Researcher: The target is acyl carrier protein from Pseudoalteromonas: MKNTLTVLVDLLLERAELPDSKQSEYHTFRFLDAGIIDSFNLMQFIMEIEEEFDIELTPDDTQSEEFRTLGGLALIIDSKKQQDEE

The starting minibinder is: SPEQRAKERAAGIESIRLLFNALQESRRQAPPGASEEEVNALLRRNLEPVDAEIARLKAEVAQ

Modelled complex:
């Protein structure tokens, strides 16, 4: 079973090239600051996340510290999946 | 410098706020049942002024 971080990496690779030096440390990878993705593709990435995990990201989520790394984003997603299933 | 890093961080937070707002606006503008292509066209249009504003924010921080 793929975990959330693995799915995020797969989705991001569809729209950006990840630097080789960062692949082993994806949980701390700051994908917003790395210059690997333009605004259109970043918003599409967000839409794909919401569809893939059947969740809704909010302005509070996108402005959070957690959102700024793939590991933190995975935690946000997991939290929302739990909340939605209640 | 810590001050410069803080300004860059604030600009990054504001940038994602503007981008995400453009996405939400594109979804609100799309009619019910809009295709992915229709939503994407709205998004491209709404992102143009946002990309320009983000560029101005980054230039302000770099001064």
């Amino acid at each position: 079973m793929k975990n959330t971080l693995t799915v995020l990496v797969d989705l991001l690779l569809e729209r950006a090239e990840l630097p080789d030096s960062k692949q082993s440390e994806y949980h701390t990878f700051r994908f917003l600051d790395a210059g690997i993705i333009d605004s259109f593709n970043l918003m599409q990435f967000i839409m794909e996340i919401e569809e893939e995990f059947d969740i809704e990201l909010t302005p509070d989520d996108t402005q959070s510290e957690e959102f700024r790394t793939l590991g933190g984003l995975a935690l946000i997603i997991d939290s929302k999946k739990q909340q939605d299933e209640e | 410098s810590p001050e410069q890093r803080a300004k860059e961080r604030a600009a990054g937070i504001e940038s994602i706020r503007l981008l995400f707002n453009a996405l939400q606006e594109s979804r609100r503008q799309a009619p019910p049942g809009a295709s992915e292509e229709e939503v994407n066209a709205l998004l491209r249009r709404n992102l143009e002024p946002v990309d320009a504003e983000i560029a101005r924010l980054k230039a302000e921080v770099a001064q």

Modeller: All structures and binding effects here come from computation rather than measurement.

Researcher: The first trial puts histidine in place of binder Arg27, which touches target Met47 and salt-bridges Glu50, and aspartate in place of binder Asn40, which touches target Phe40 and hydrogen-bonds to Gln44. How is the favourability of binding affected?

Modeller: It is predicted to go down. The binder shifts, with His27 meeting target Asp33 and Asp40 pairing with target Arg30 and Arg68. The altered charges may pull it out of position. The starting design remains the template, the best design so far, on which each trial builds.

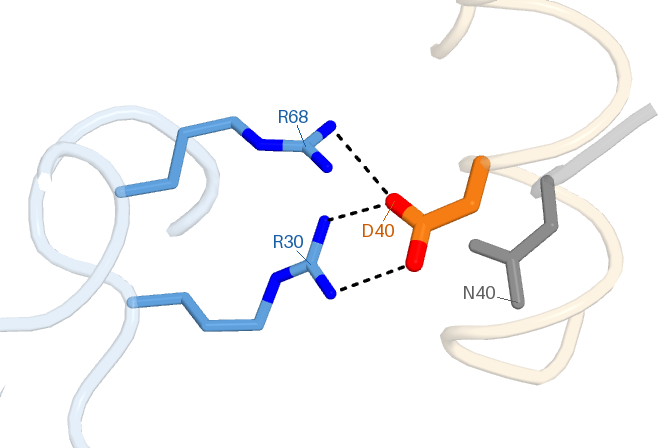
Aspartate (orange) in place of binder Asn40 (gray, overlaid on the new pose), with target Arg30 and Arg68 (blue). Throughout, dashed lines are the polar contacts of just the one model drawn; the text counts only contacts that most of the models share.

Researcher: Binder Leu19 rests against target Ser39 and Met43. Is phenylalanine in its place bad news for binding?

Modeller: Yes, predicted binding is far worse. No reliable binding arrangement emerges, perhaps because the ring is too bulky here.

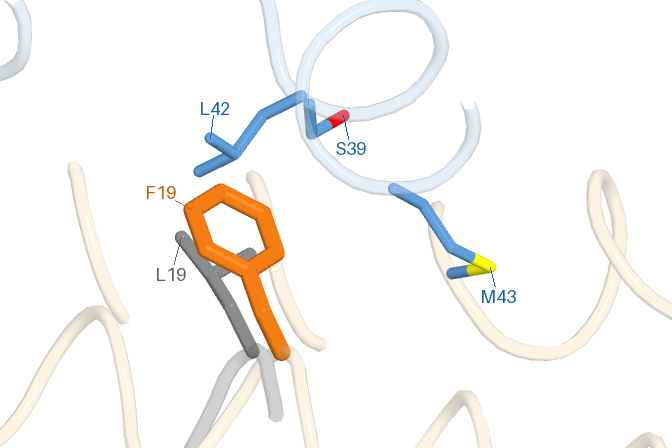
Phenylalanine in place of binder Leu19, with target Ser39, Leu42 and Met43.

Researcher: Would I regret ordering tyrosine in place of Arg27, target Glu50's partner, with phenylalanine in place of Glu36, which grazes target Gln44?

Modeller: Probably; modelled binding gets worse. Tyr27 hydrogen-bonds to target Glu50, and Phe36 meets target Met47. These contacts may not repay the lost salt bridge.

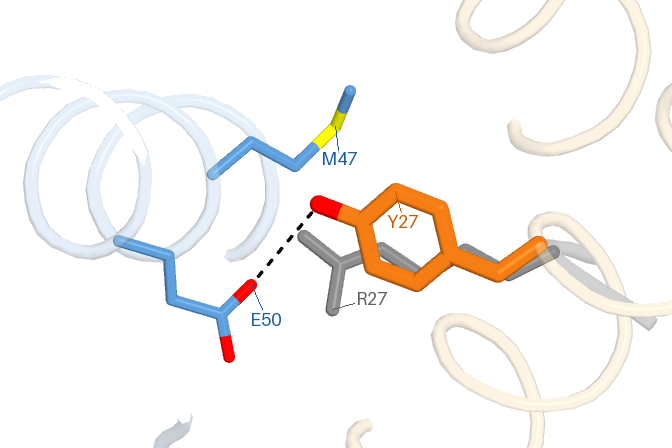
Tyrosine in place of binder Arg27, with target Met47 and Glu50.

Researcher: Binder Phe20 nestles among target Ile46, Leu57, Thr58, Pro59 and Thr62. Is glutamate in its place a gain-of-affinity edit?

Modeller: No, it greatly reduces predicted affinity. Glu20 keeps only target Thr62, adding a hydrogen bond to it. This largely nonpolar patch probably suits a ring much better than a charge.

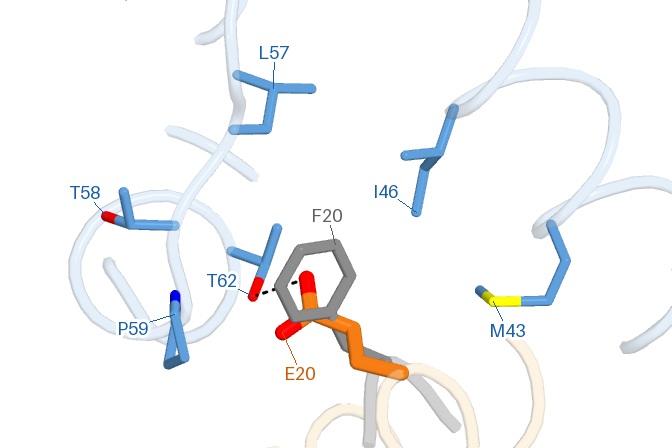
Glutamate in place of binder Phe20, with target Ile46, Leu57, Pro59 and Thr62.

Researcher: Take methionine in place of Ile16, which touches target Thr62 and Phe67, and alanine in place of Val50, which has no lasting target contact. Is that a stronger binder than the template, or a weaker one?

Modeller: A stronger one, by prediction, and both edits enter the template. Met16 keeps those contacts and adds target Leu32. Its longer, flexible chain plausibly explains the gain, though Ala50's share cannot be separated.

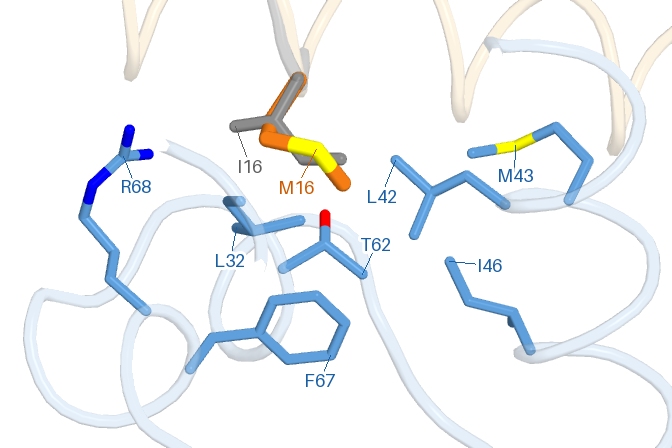
Methionine in place of binder Ile16, with target Leu32, Thr62 and Phe67.

Researcher: Binder Val39 makes no consistent contact with the target. Will the target be bound less tightly with phenylalanine in its place?

Modeller: No, more tightly in the model, so Phe39 joins the template. It reaches target Met47, probably extending the hydrophobic interface, while binder Leu47 picks up target Met43.

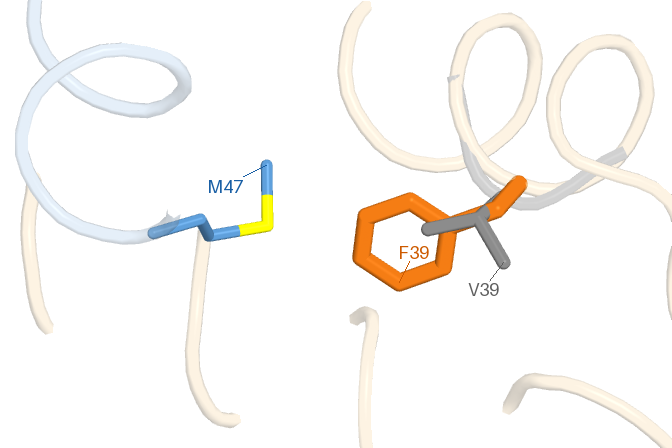
Phenylalanine in place of binder Val39, with target Met47.

Researcher: What happens to the favourability of binding with serine in place of Arg27 and tryptophan in place of Asn40, the polar partners of target Glu50 and Gln44?

Modeller: Computed favourability drops sharply. Ser27 has no stable contact, and Trp40 lies against target Phe40, Gln44 and Met47 without the hydrogen bond. The extra packing seemingly cannot replace the polar links.

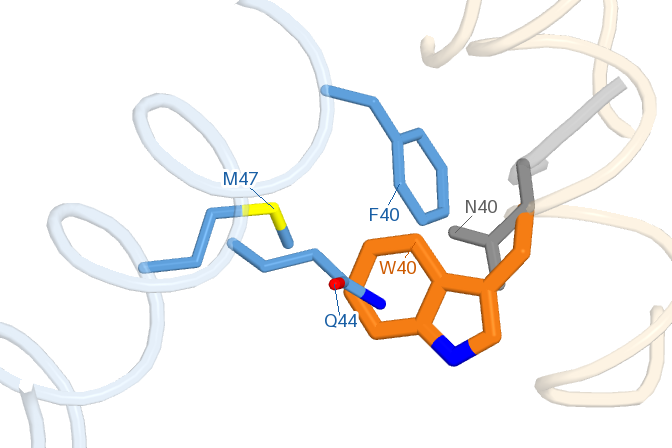
Tryptophan in place of binder Asn40, with target Phe40, Gln44 and Met47.

Researcher: Binder Leu43 sits against target Phe40 and Met43. Is phenylalanine in its place bad news?

Modeller: Yes, very bad news for predicted binding. Phe43 keeps both partners, but contacts vanish elsewhere, including binder Met16's with target Leu32. The ring may wedge the surfaces apart.

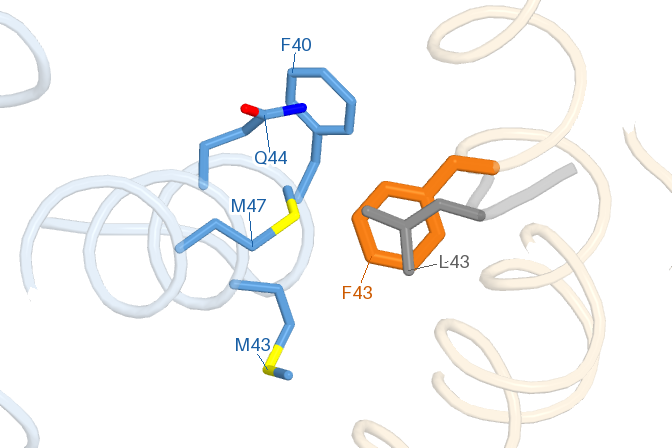
Phenylalanine in place of binder Leu43, with target Phe40 and Met43.

Researcher: Binder Leu47 covers target Ser39, Phe40 and Met43. Is phenylalanine in its place something I'd regret ordering?

Modeller: Probably; binding is expected to be much worse. Phe47 touches the same residues, while binder Leu43 loses target Met43, which suggests crowding.

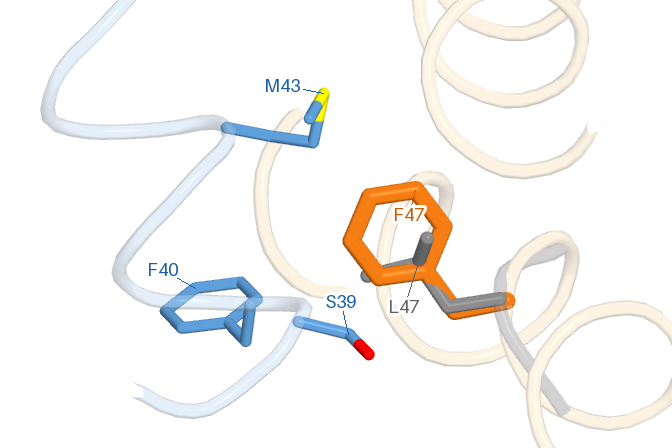
Phenylalanine in place of binder Leu47, with target Ser39, Phe40 and Met43.

Researcher: Is affinity gained with tyrosine in place of Arg27, which pairs with target Glu50, plus methionine in place of Asp51, which hydrogen-bonds to target Ser39?

Modeller: No, predicted affinity falls steeply. Tyr27 trades the salt bridge for a hydrogen bond, Met51 merely leans on target Ser39, and binder Arg9 loses its salt bridge to target Glu65. Weakened polar anchoring is a likely cause, with neither edit isolated.

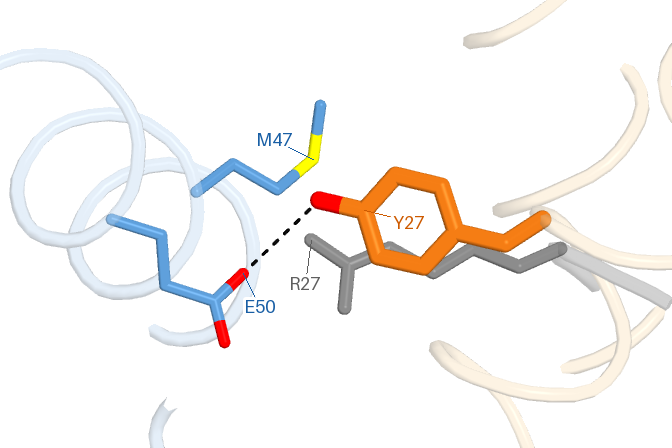
Tyrosine in place of binder Arg27, with target Met47 and Glu50.

Researcher: Consider leucine in place of Gln24, which brushes target Pro59, and proline in place of Arg44, which lies against target Phe40. Stronger than the template, or weaker?

Modeller: Far weaker, as modelled. The contacts are unchanged and don't explain it, but proline may disrupt the binder's second helix.

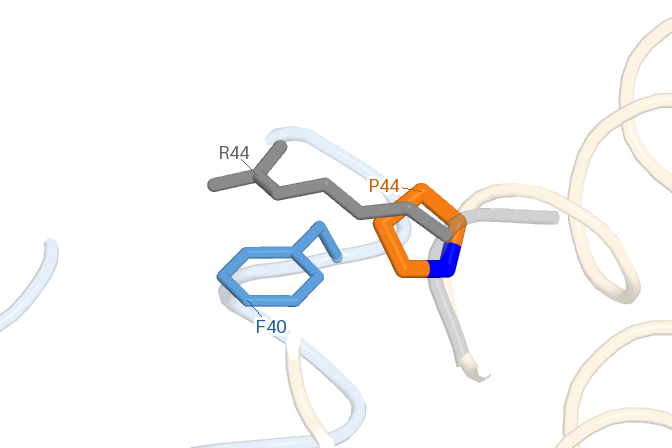
Proline in place of binder Arg44, with target Phe40.

Researcher: Binder Arg9 touches target Glu65 and forms a salt bridge with it. Will leucine in its place loosen binding?

Modeller: No, binding is predicted to tighten, and Leu9 joins the template. It still touches target Glu65, without the salt bridge. Arg9 lies near target Arg30 in the starting design, so removing its charge may relieve repulsion.

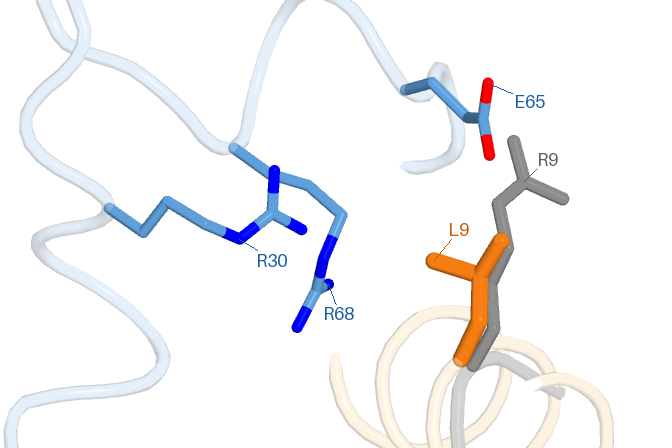
Leucine in place of binder Arg9, with target Arg30, Glu65 and Arg68.

Researcher: How does proline in place of Leu19, beside target Ser39 and Met43, affect the favourability of binding?

Modeller: It goes down in the prediction. Pro19 keeps both neighbours, but binder Leu9, Ile13 and Phe20 lose contacts, possibly because proline distorts the first helix.

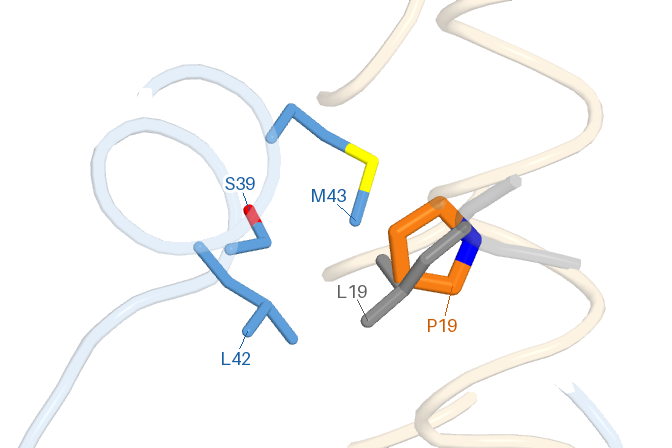
Proline in place of binder Leu19, with target Ser39, Leu42 and Met43.

Researcher: Binder Ile13 presses against target Gln63. Is glutamine in its place bad news?

Modeller: Yes, computed binding worsens. Gln13 only skims target Gln63 and Arg68, and binder Gly12 loses a backbone hydrogen bond to that arginine. Isoleucine's packing may hold this stretch close.

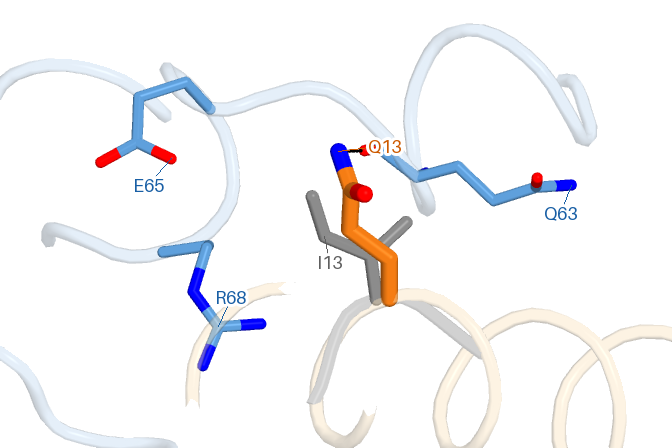
Glutamine in place of binder Ile13, with target Gln63, Glu65 and Arg68.

Researcher: Would I regret ordering isoleucine in place of Leu19, next to target Ser39 and Met43, with glutamine in place of Arg27, paired with target Glu50?

Modeller: Probably; predicted binding is far worse, and the binder cannot be placed with confidence. Isoleucine's branching near the backbone, the lost charge, or both could be responsible.

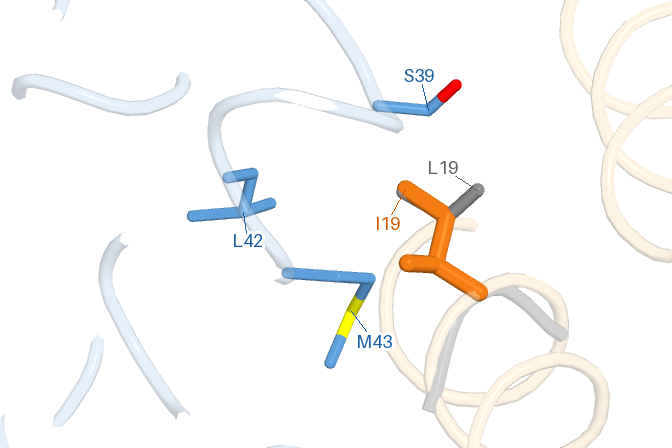
Isoleucine in place of binder Leu19, with target Ser39, Leu42 and Met43.

Researcher: Is lysine in place of Arg27, at that salt bridge to target Glu50, a gain-of-affinity edit?

Modeller: No, predicted affinity is about the same, so the template keeps arginine. Lys27 preserves the bridge and touches target Met47, suggesting that either positive side chain serves.

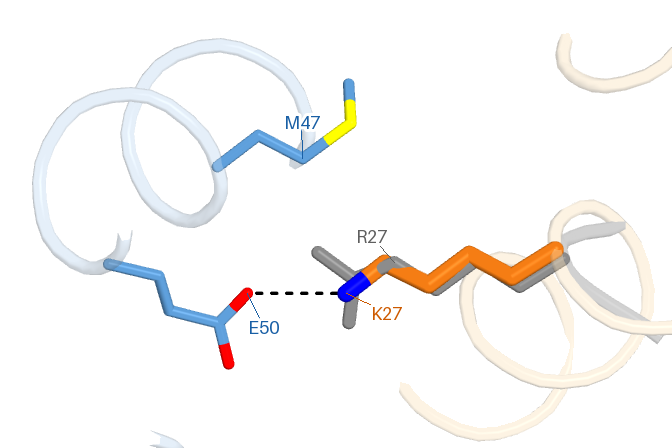
Lysine in place of binder Arg27, with target Met47 and Glu50.

Researcher: Binder Leu9 rests on target Glu65. Does glutamate in its place make a stronger binder or a weaker one?

Modeller: A weaker one, by prediction. Glu9 has no lasting contact, and binder Met16 loses touch with target Leu42. Target Glu65 probably repels the new negative charge.

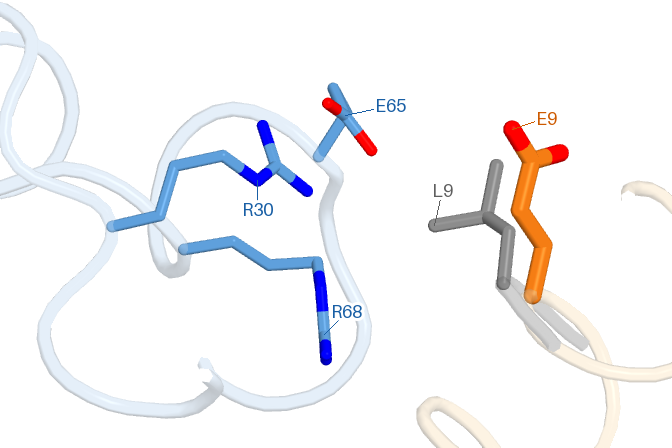
Glutamate in place of binder Leu9, with target Arg30, Glu65 and Arg68.

Researcher: Will the target be held less tightly with tyrosine in place of Leu47, which contacts target Ser39, Phe40 and Met43?

Modeller: Yes, much less tightly in the model. Tyr47 keeps those partners and binder Leu23 gains target Ile46, so the contacts don't explain the loss. As with phenylalanine, a ring may fit poorly here.

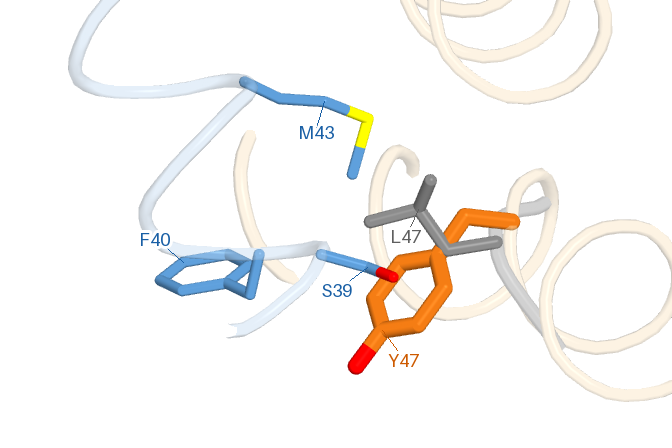
Tyrosine in place of binder Leu47, with target Ser39, Phe40 and Met43.

Researcher: Which design is best overall?

Modeller: The one carrying Leu9, Met16, Phe39 and Ala50, predicted to bind far better than the start, with a confidently modelled interface: SPEQRAKELAAGIESMRLLFNALQESRRQAPPGASEEEFNALLRRNLEPADAEIARLKAEVAQ

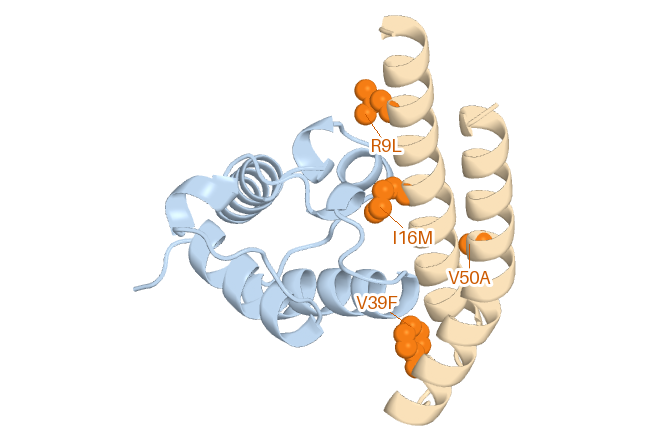
The final complex, with the target pale blue, the binder pale orange and the changed side chains as orange spheres.

Researcher: What does this target want from a binder?

Modeller: The predictions favour a closely fitted hydrophobic core. On the binder's first helix, that means phenylalanine at 20 against the target's Ile46 and Leu57 patch, leucines at 19 and 23 on target Met43, and probably methionine at 16 reaching target Leu32. On the second, it means leucines at 43 and 47 over target Phe40 and Met43, and phenylalanine at 39 on target Met47.

Around that core, they favour nonpolar side chains at binder positions 9 and 13. They also seem to favour a positive charge at 27 for target Glu50, and hydrogen bonds from binder Asn40 and Asp51 to target Gln44 and Ser39, though those links are lost only in paired edits. They argue against aromatic rings at binder positions 19, 43 and 47, glutamate at 9 or 20, and proline within the helices.